Scientist: The target is a phage-related protein from Persephonella, possibly just one domain of it, and the binder is a 66-residue minibinder.

Target sequence: MAEILVLTDDKVYRLYILDSVVKDIDKLKDKRSIKSIKIGIGRLAERIPNKPEQWESIKGCENLFELKIKPYRLACYVKGMDILILHIWRVQKNMSKQKRVDIEKACRIAKEVKDEFEKLVRGI

Starting binder: QEELKRELYRIGKLLFQVMLKTKSDDAFSRAISLAGEAIDRYRDEKNVSVEELEEAARRIEEILAE

This is the structural model for those sequences.
Amino acid sequence: MAEILVLTDDKVYRLYILDSVVKDIDKLKDKRSIKSIKIGIGRLAERIPNKPEQWESIKGCENLFELKIKPYRLACYVKGMDILILHIWRVQKNMSKQKRVDIEKACRIAKEVKDEFEKLVRGI
Amino acid sequence: QEELKRELYRIGKLLFQVMLKTKSDDAFSRAISLAGEAIDRYRDEKNVSVEELEEAARRIEEILAE
């Protein structure tokens, strides 16, 4: 089972990330992509984006949103001021199949970690 | 088990500090790699070790001090 890391607990939003996502970011190897992800996560700690080209709810999955950092998407589970980054994927040119698979995966991961995440949030 | 979670939380917070405070674009990539390697060793059932997480945290702290 994936483990939850705490990124920050002293910003506007408290951010968390799954260890599997840390490994996936490491696998990118592309410094420009990693820099973009770094900036996007840093900004998320201060404010949820208010434009759909940056932040959008995921239909059919309670409390789950996409943070859009071209060409990547980060699935974020939001409970109040606590945000768990639980899945990352690259958007490809023919994206409808891939997007559906990755959205379904994000939803499954969210169901698997929800209870642990909410318990962690209450204990902090 | 509790000690392992505490070190994972420490690593996560160090990664975020590197994200915010370092001037080098390379620093976050190096920190992520150190964290990823430690996570791989932690998830190996034969080699669960707090010492490996502590060493990774120390090396990430060195990156932050650059």
């Amino acid at each position: 089972m994936a483990e939850i890391l705490v990124l920050t607990d002293d910003k506007v939003y408290r951010l968390y990330i799954l260890d599997s996502v840390v490994k996936d970011i490491d696998k990118l190897k592309d410094k420009r992509s990693i820099k973009s992800i770094k900036i996007g996560i840093g900004r998320l700690a201060e404010r949820i984006p208010n434009k759909p080209e940056q932040w959008e709810s995921i239909k059919g999955c309670e409390n789950l949103f996409e943070l859009k950092i071209k060409p990547y998407r980060l699935a974020c589970y939001v409970k109040g001021m606590d945000i768990l980054i639980l899945h990352i994927w690259r958007v490809q040119k023919n994206m409808s199949k891939q997007k559906r698979v990755d959205i379904e995966k994000a939803c499954r991961i969210a169901k698997e970690v929800k209870d642990e995440f909410e318990k962690l949030v209450r204990g902090i | 088990q509790e000690e392992l979670k505490r070190e994972l939380y420490r690593i996560g917070k160090l990664l975020f500090q590197v994200m915010l405070k370092t001037k080098s674009d390379d620093a976050f990539s190096r920190a992520i790699s150190l964290a990823g390697e430690a996570i791989d060793r932690y998830r190996d059932e034969k080699n669960v070790s707090v010492e490996e997480l502590e060493e990774a945290a120390r090396r990430i702290e060195e990156i932050l001090a650059e």

Where is the site?

Colleague: It spans the target's N-terminal strand and loop, from M1 to K11, and helical stretches from D19 to D26 and I34 to A45. The binder's helix 1 lies mainly along the strand, and its helix 2 against the target's helices. All structures and effects on binding here come from computer prediction, not measurement.

Scientist: Each round mutates the incumbent, the best binder so far. Do F16L and I32V give the target a stronger predicted partner than the starting design?

Colleague: No, a far weaker one, with no reliable pose. In the starting binder, F16 rests against target L7, T8, K11 and A45, and I32 against target I25 and D26. Both replacements are smaller and may leave gaps, but either could be responsible.

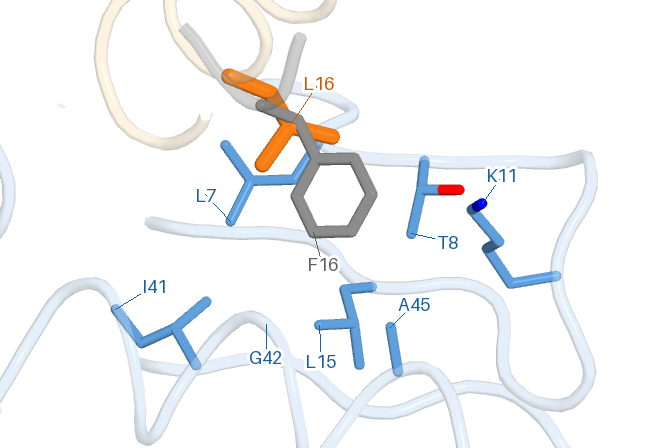
F16L near target L7, T8, K11 and A45, with the old side chain gray, the new one orange and target residues blue. Throughout, dashed lines are the polar contacts of just the one model drawn; the text counts only contacts that most of the models share.

Scientist: Is the G36A variant expected to bind better or worse?

Colleague: Better, and it becomes the incumbent. The helix 2 glycine only grazes the target, whereas alanine sits against target K23 and D26. Binder S33 also gains a hydrogen bond to that D26. The methyl probably fills a small gap, and alanine favors a helix more than glycine does.

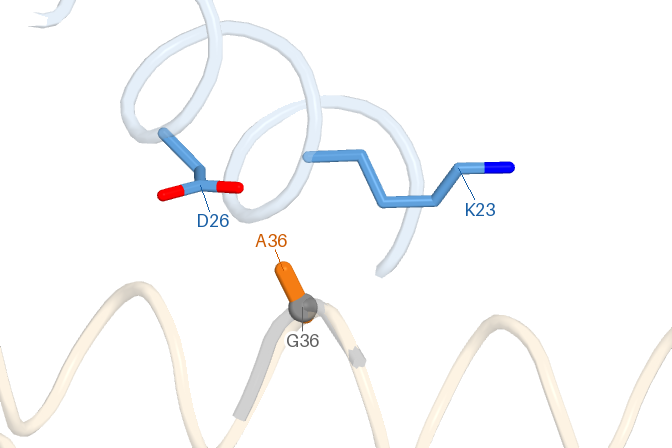
G36A beside target K23 and D26.

Scientist: Is predicted binding enhanced by I32L?

Colleague: No, it is essentially unaltered, so I32 stays. Leucine keeps the contacts with target I25 and D26 and also reaches I34. Exchanging these equally sized hydrophobic side chains seems tolerated, though the added contact brings no evident benefit.

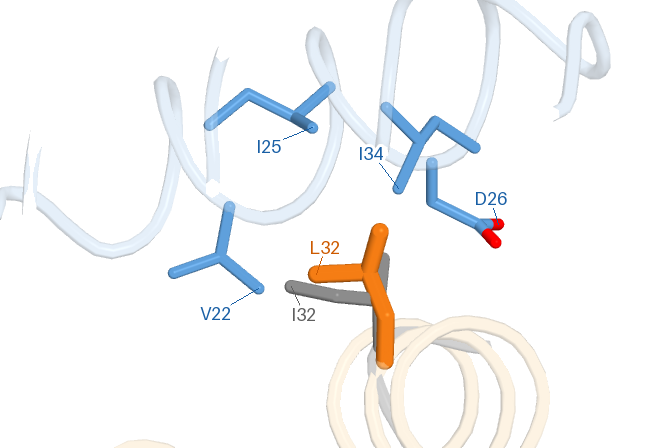
I32L among target V22, I25, D26 and I34.

Scientist: Tell me plainly whether K23E, F28E and R43L together help or harm predicted binding.

Colleague: They harm it badly, leaving no dependable pose. The binder's loop residue K23 hardly meets the target, but F28 lies against target I34 and K38, while R43 bonds to the target's M1 backbone and forms a salt bridge with D19. Charging a hydrophobic contact and removing those polar bonds could both be costly.

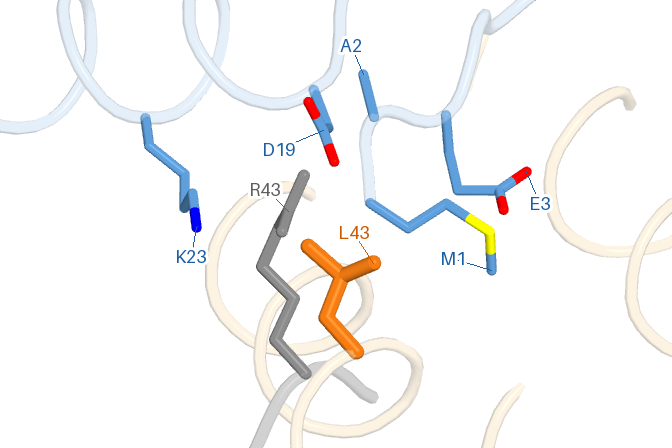
R43L near target M1, E3, D19 and K23.

Scientist: Characterise the predicted effect of Y9Q with K13M.

Colleague: Favorable: binding improves in the model, and both are carried forward. In helix 1, Y9 leans on target V6 and L120; glutamine instead hydrogen-bonds to the backbone of target I4 and V6. Methionine keeps the lysine's packing and backbone bond with V6 but loses its salt bridge to target D9. Binder L15 also picks up target V22. An amide suits a strand's exposed backbone, though neither mutation can be credited separately.

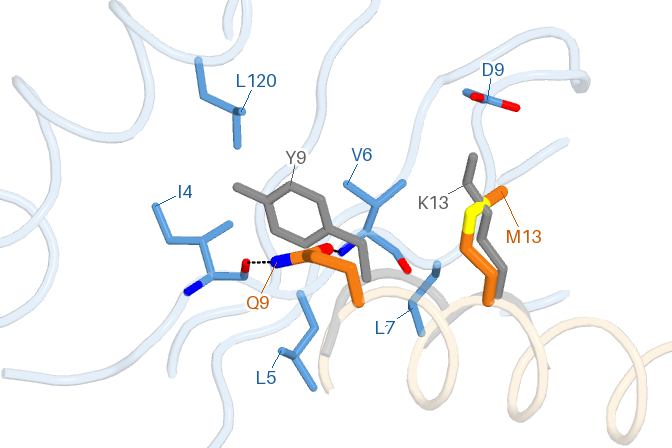
Y9Q and K13M along target I4, L5, V6 and D9.

Scientist: Does a variant with M13K and I39V lose or gain predicted affinity?

Colleague: It loses affinity in the prediction, so the incumbent stands. Lysine restores the salt bridge to target D9. In helix 2, valine still meets target D19 and K23 but misses V22, which isoleucine reaches. Binder L15 also loses that V22, and binder Y42 its hydrogen bond to target E3. The recovered charge pair apparently cannot offset the other changes.

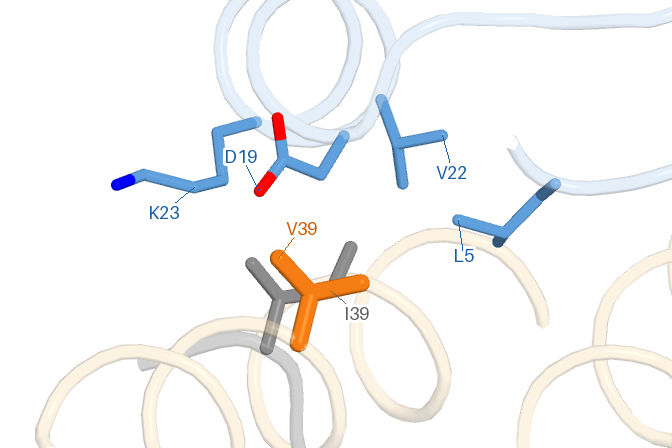
I39V facing target D19, V22 and K23.

Scientist: Would L15V, F28M and D40P make a stronger partner in the model?

Colleague: No, a much weaker one is predicted, and its placement is uncertain. In the incumbent, L15 contacts target V22, F28 covers target I34 and K38, and D40 pairs with target K23. Proline removes that charge and may distort helix 2, but the other mutations could matter too.

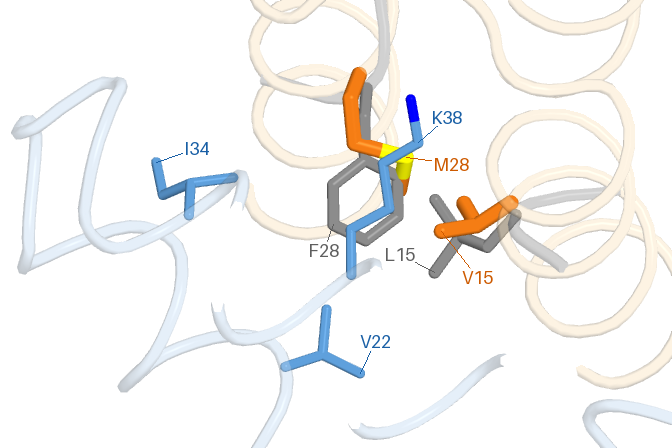
F28M and L15V overlaid on the incumbent's pose, with target V22, I34 and K38.

Scientist: Should I expect better or worse binding from D25E with F28Q?

Colleague: Far worse; predicted binding drops sharply. Glutamate touches target K31 and K35 but lacks the aspartate's salt bridge to K35. Glutamine keeps target K38 and loses I34, and binder F16 shifts away from target K11 and A45. The same charge on a longer side chain need not preserve a salt bridge, and a polar amide is probably a poor substitute for the ring.

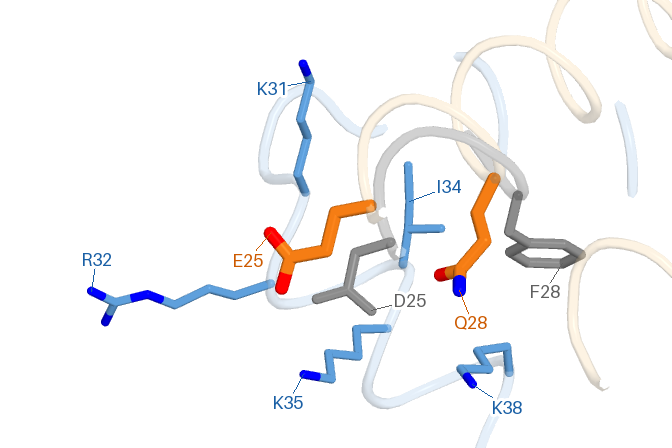
D25E and F28Q near target K31, I34, K35 and K38.

Scientist: Do Q9F, M13I and M19T enhance modelled binding?

Colleague: No, it is greatly diminished. Phenylalanine cannot make the glutamine's hydrogen bonds and only brushes the target strand. Isoleucine retains the backbone bond to target V6 but not the packing. Threonine, late in helix 1, holds target K38 but loses the methionine's contact with I41. Each gives something up, so the blame cannot be assigned.

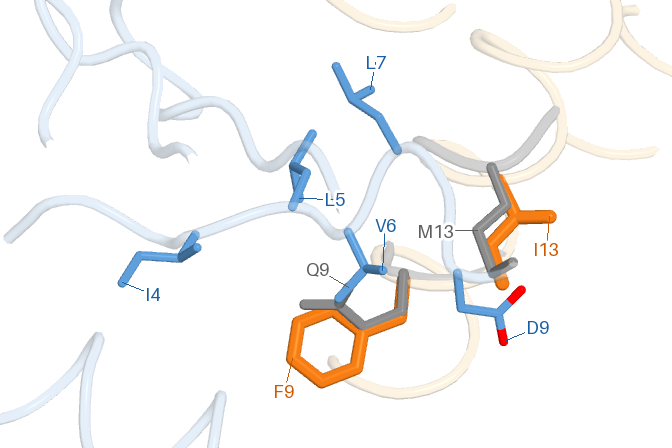
Q9F and M13I beside target I4, L5 and V6.

Scientist: Does S33H help or harm, according to the predictions?

Colleague: Neither, really, and serine stays. Histidine preserves this helix 2 position's hydrogen bond to target D26 and adds some packing there. Either polar side chain seems able to serve the aspartate.

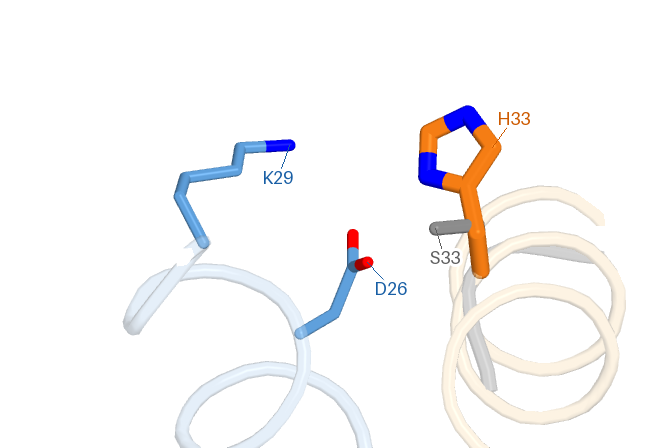
S33H near target D26 and K29.

Scientist: What is the computed effect of M19Y with S24L?

Colleague: Strongly unfavorable: predicted binding suffers. Tyrosine keeps target K38 but trades I41 for G42. In the binder's loop, serine skims target K38, while leucine finds no lasting contact. Binder D25 also stops packing against target K35. A rigid ring may fit less well than flexible methionine, though S24L could contribute.

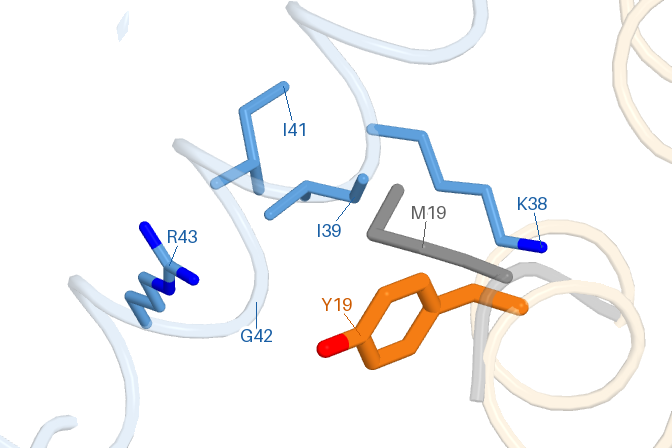
M19Y near target K38, I41 and G42.

Scientist: With Q9 and M13 now in place, does I32L lose or gain predicted affinity?

Colleague: Neither, so the incumbent is unchanged. Leucine again adds target I34 to I25 and D26. Meanwhile binder L15 loses target V22, F16 loses target A45, and S33 loses its bond to target D26. These changes may cancel out.

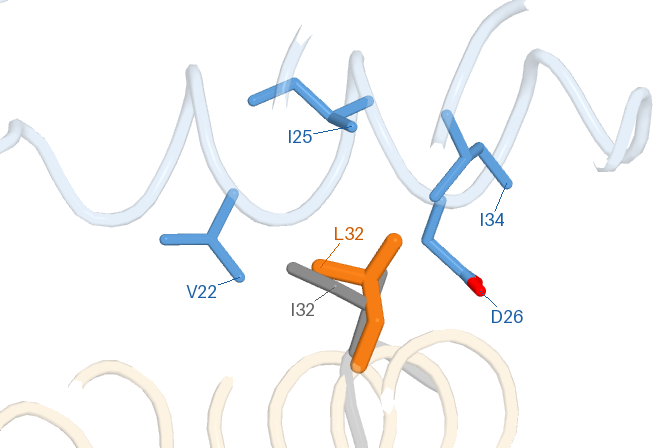
I32L with target V22, I25, D26 and I34.

Scientist: Do A36Y and R43P give the target a stronger predicted partner?

Colleague: No, a far weaker one, without a trustworthy pose. Tyrosine may be too large for the alanine's place against target K23 and D26. Proline removes the arginine's bonds to target M1 and D19 and disfavors a helix. Either could suffice.

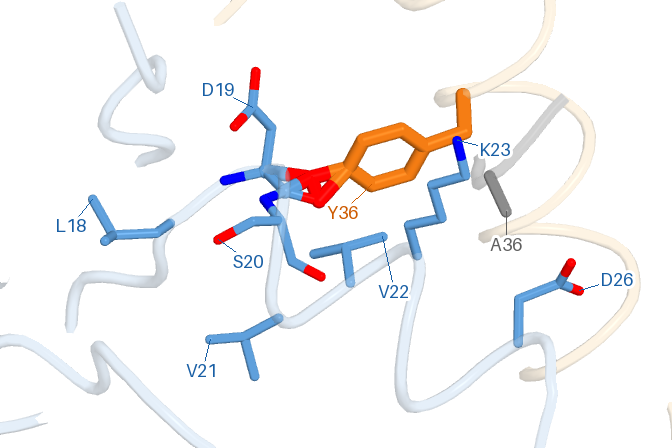
A36Y near target V22, K23 and D26.

Scientist: Is I32Y alone expected to bind better or worse?

Colleague: Much worse. Tyrosine keeps target I25 and D26, adds V22 and even hydrogen-bonds to its backbone. But binder D26 loses its salt bridge to target K31, binder D25 its packing on target K35, and binder A36 its contact with target K23. The bulky ring probably displaces helix 2, so a local gain costs contacts on either side.

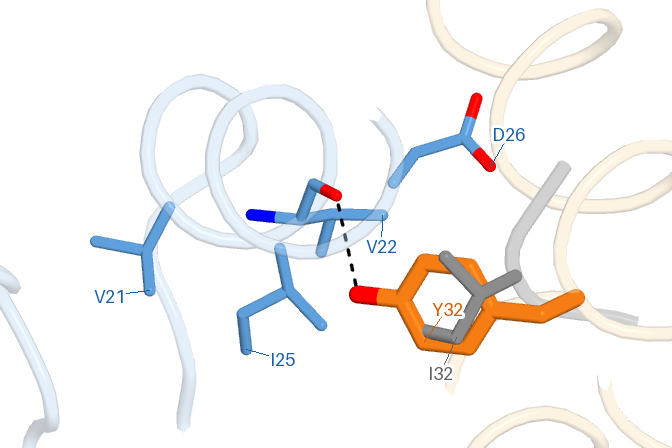
I32Y against target V22, I25 and D26.

Scientist: Is predicted binding enhanced by L8I with F16L?

Colleague: No, it is sharply diminished. In helix 1, L8 meets target E3 and L5, whereas isoleucine scarcely reaches L5. At position 16, leucine keeps target L7 and T8 but loses K11 and A45. Both variants containing F16L fare badly, suggesting the ring's reach matters, although that mutation never appears alone.

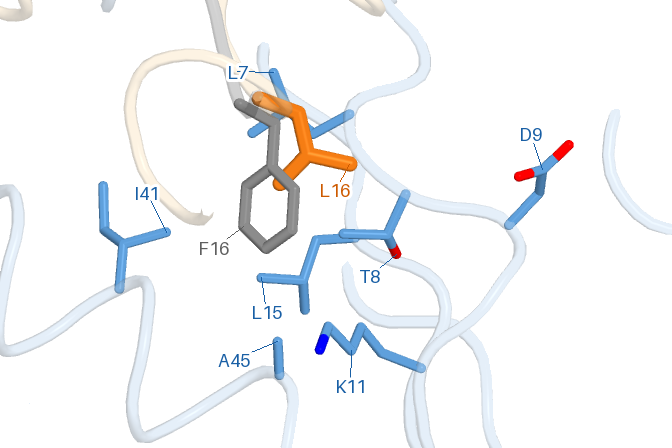
F16L among target L7, T8, K11 and A45.

Scientist: Tell me plainly whether G12A, L20V and I32L help or harm in the model.

Colleague: They help, and all three enter the incumbent. In helix 1, alanine settles against target L5, which glycine only skims. Position 20 stays marginal, grazing target G42 instead of K11. Leucine 32 again adds target I34. Binder Q9 gains packing on target V6 but loses its bond to I4, and binder M13 loses its backbone bond to V6. Since I32L alone is neutral, the gain probably involves the other mutations. G12A echoes G36A, but nothing isolates it.

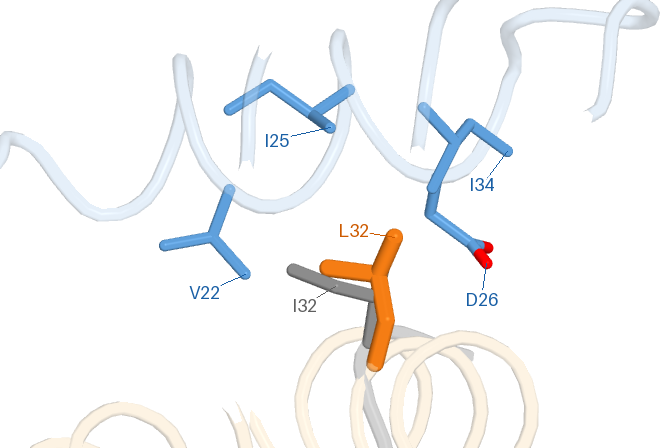
I32L alongside target I25, D26 and I34.

Scientist: Characterise the predicted effect of S29M.

Colleague: Neutral: modelled binding is about the same, and serine is retained. This helix 2 serine is only just within reach of target I34, while methionine lies against both K31 and I34. The contacts don't explain why that brings no gain.

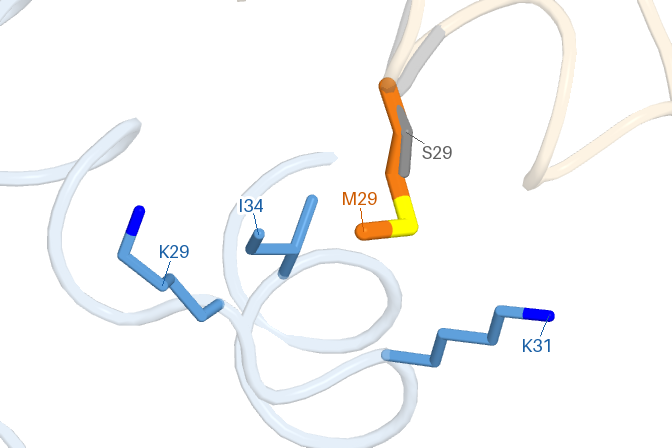
S29M near target K29, K31 and I34.

Scientist: Which design comes out best overall?

Colleague: The one carrying Y9Q, G12A, K13M, L20V, I32L and G36A. It is predicted to bind far better than the start, with a confidently modelled interface.

Final binder: QEELKRELQRIAMLLFQVMVKTKSDDAFSRALSLAAEAIDRYRDEKNVSVEELEEAARRIEEILAE

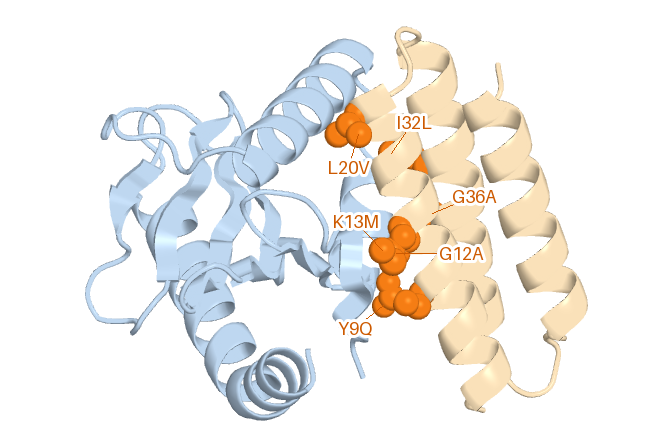
The final complex, with the target pale blue, the binder pale orange and side chains that differ from the start as orange spheres.

Scientist: So what does this target want from a binder?

Colleague: Along the target's strand, the predictions favor binder L8 and A12 against L5, a glutamine at 9 bonding to the V6 backbone, and M13 against V6. They favor an aromatic F16 spanning target L7 to A45, with flexible M19 reaching I41. Most of these preferences rest on combined mutations.

On helix 2, they favor F28 against target I34 and K38, leucine or isoleucine at 32, a small alanine at 36, and I39 reaching target V22. Around that core, binder D25 pairs with target K35 and K38, D40 with target K23, and R43 with target D19, while Y42 hydrogen-bonds to target E3.

The predictions argue against tyrosine at 32 and, less directly, against large rings at 19 or 36, replacing F16 or F28, and prolines in helix 2. Extra contact alone is no reason to expect tighter binding; it seems more useful to fill small gaps without disturbing the neighboring contacts.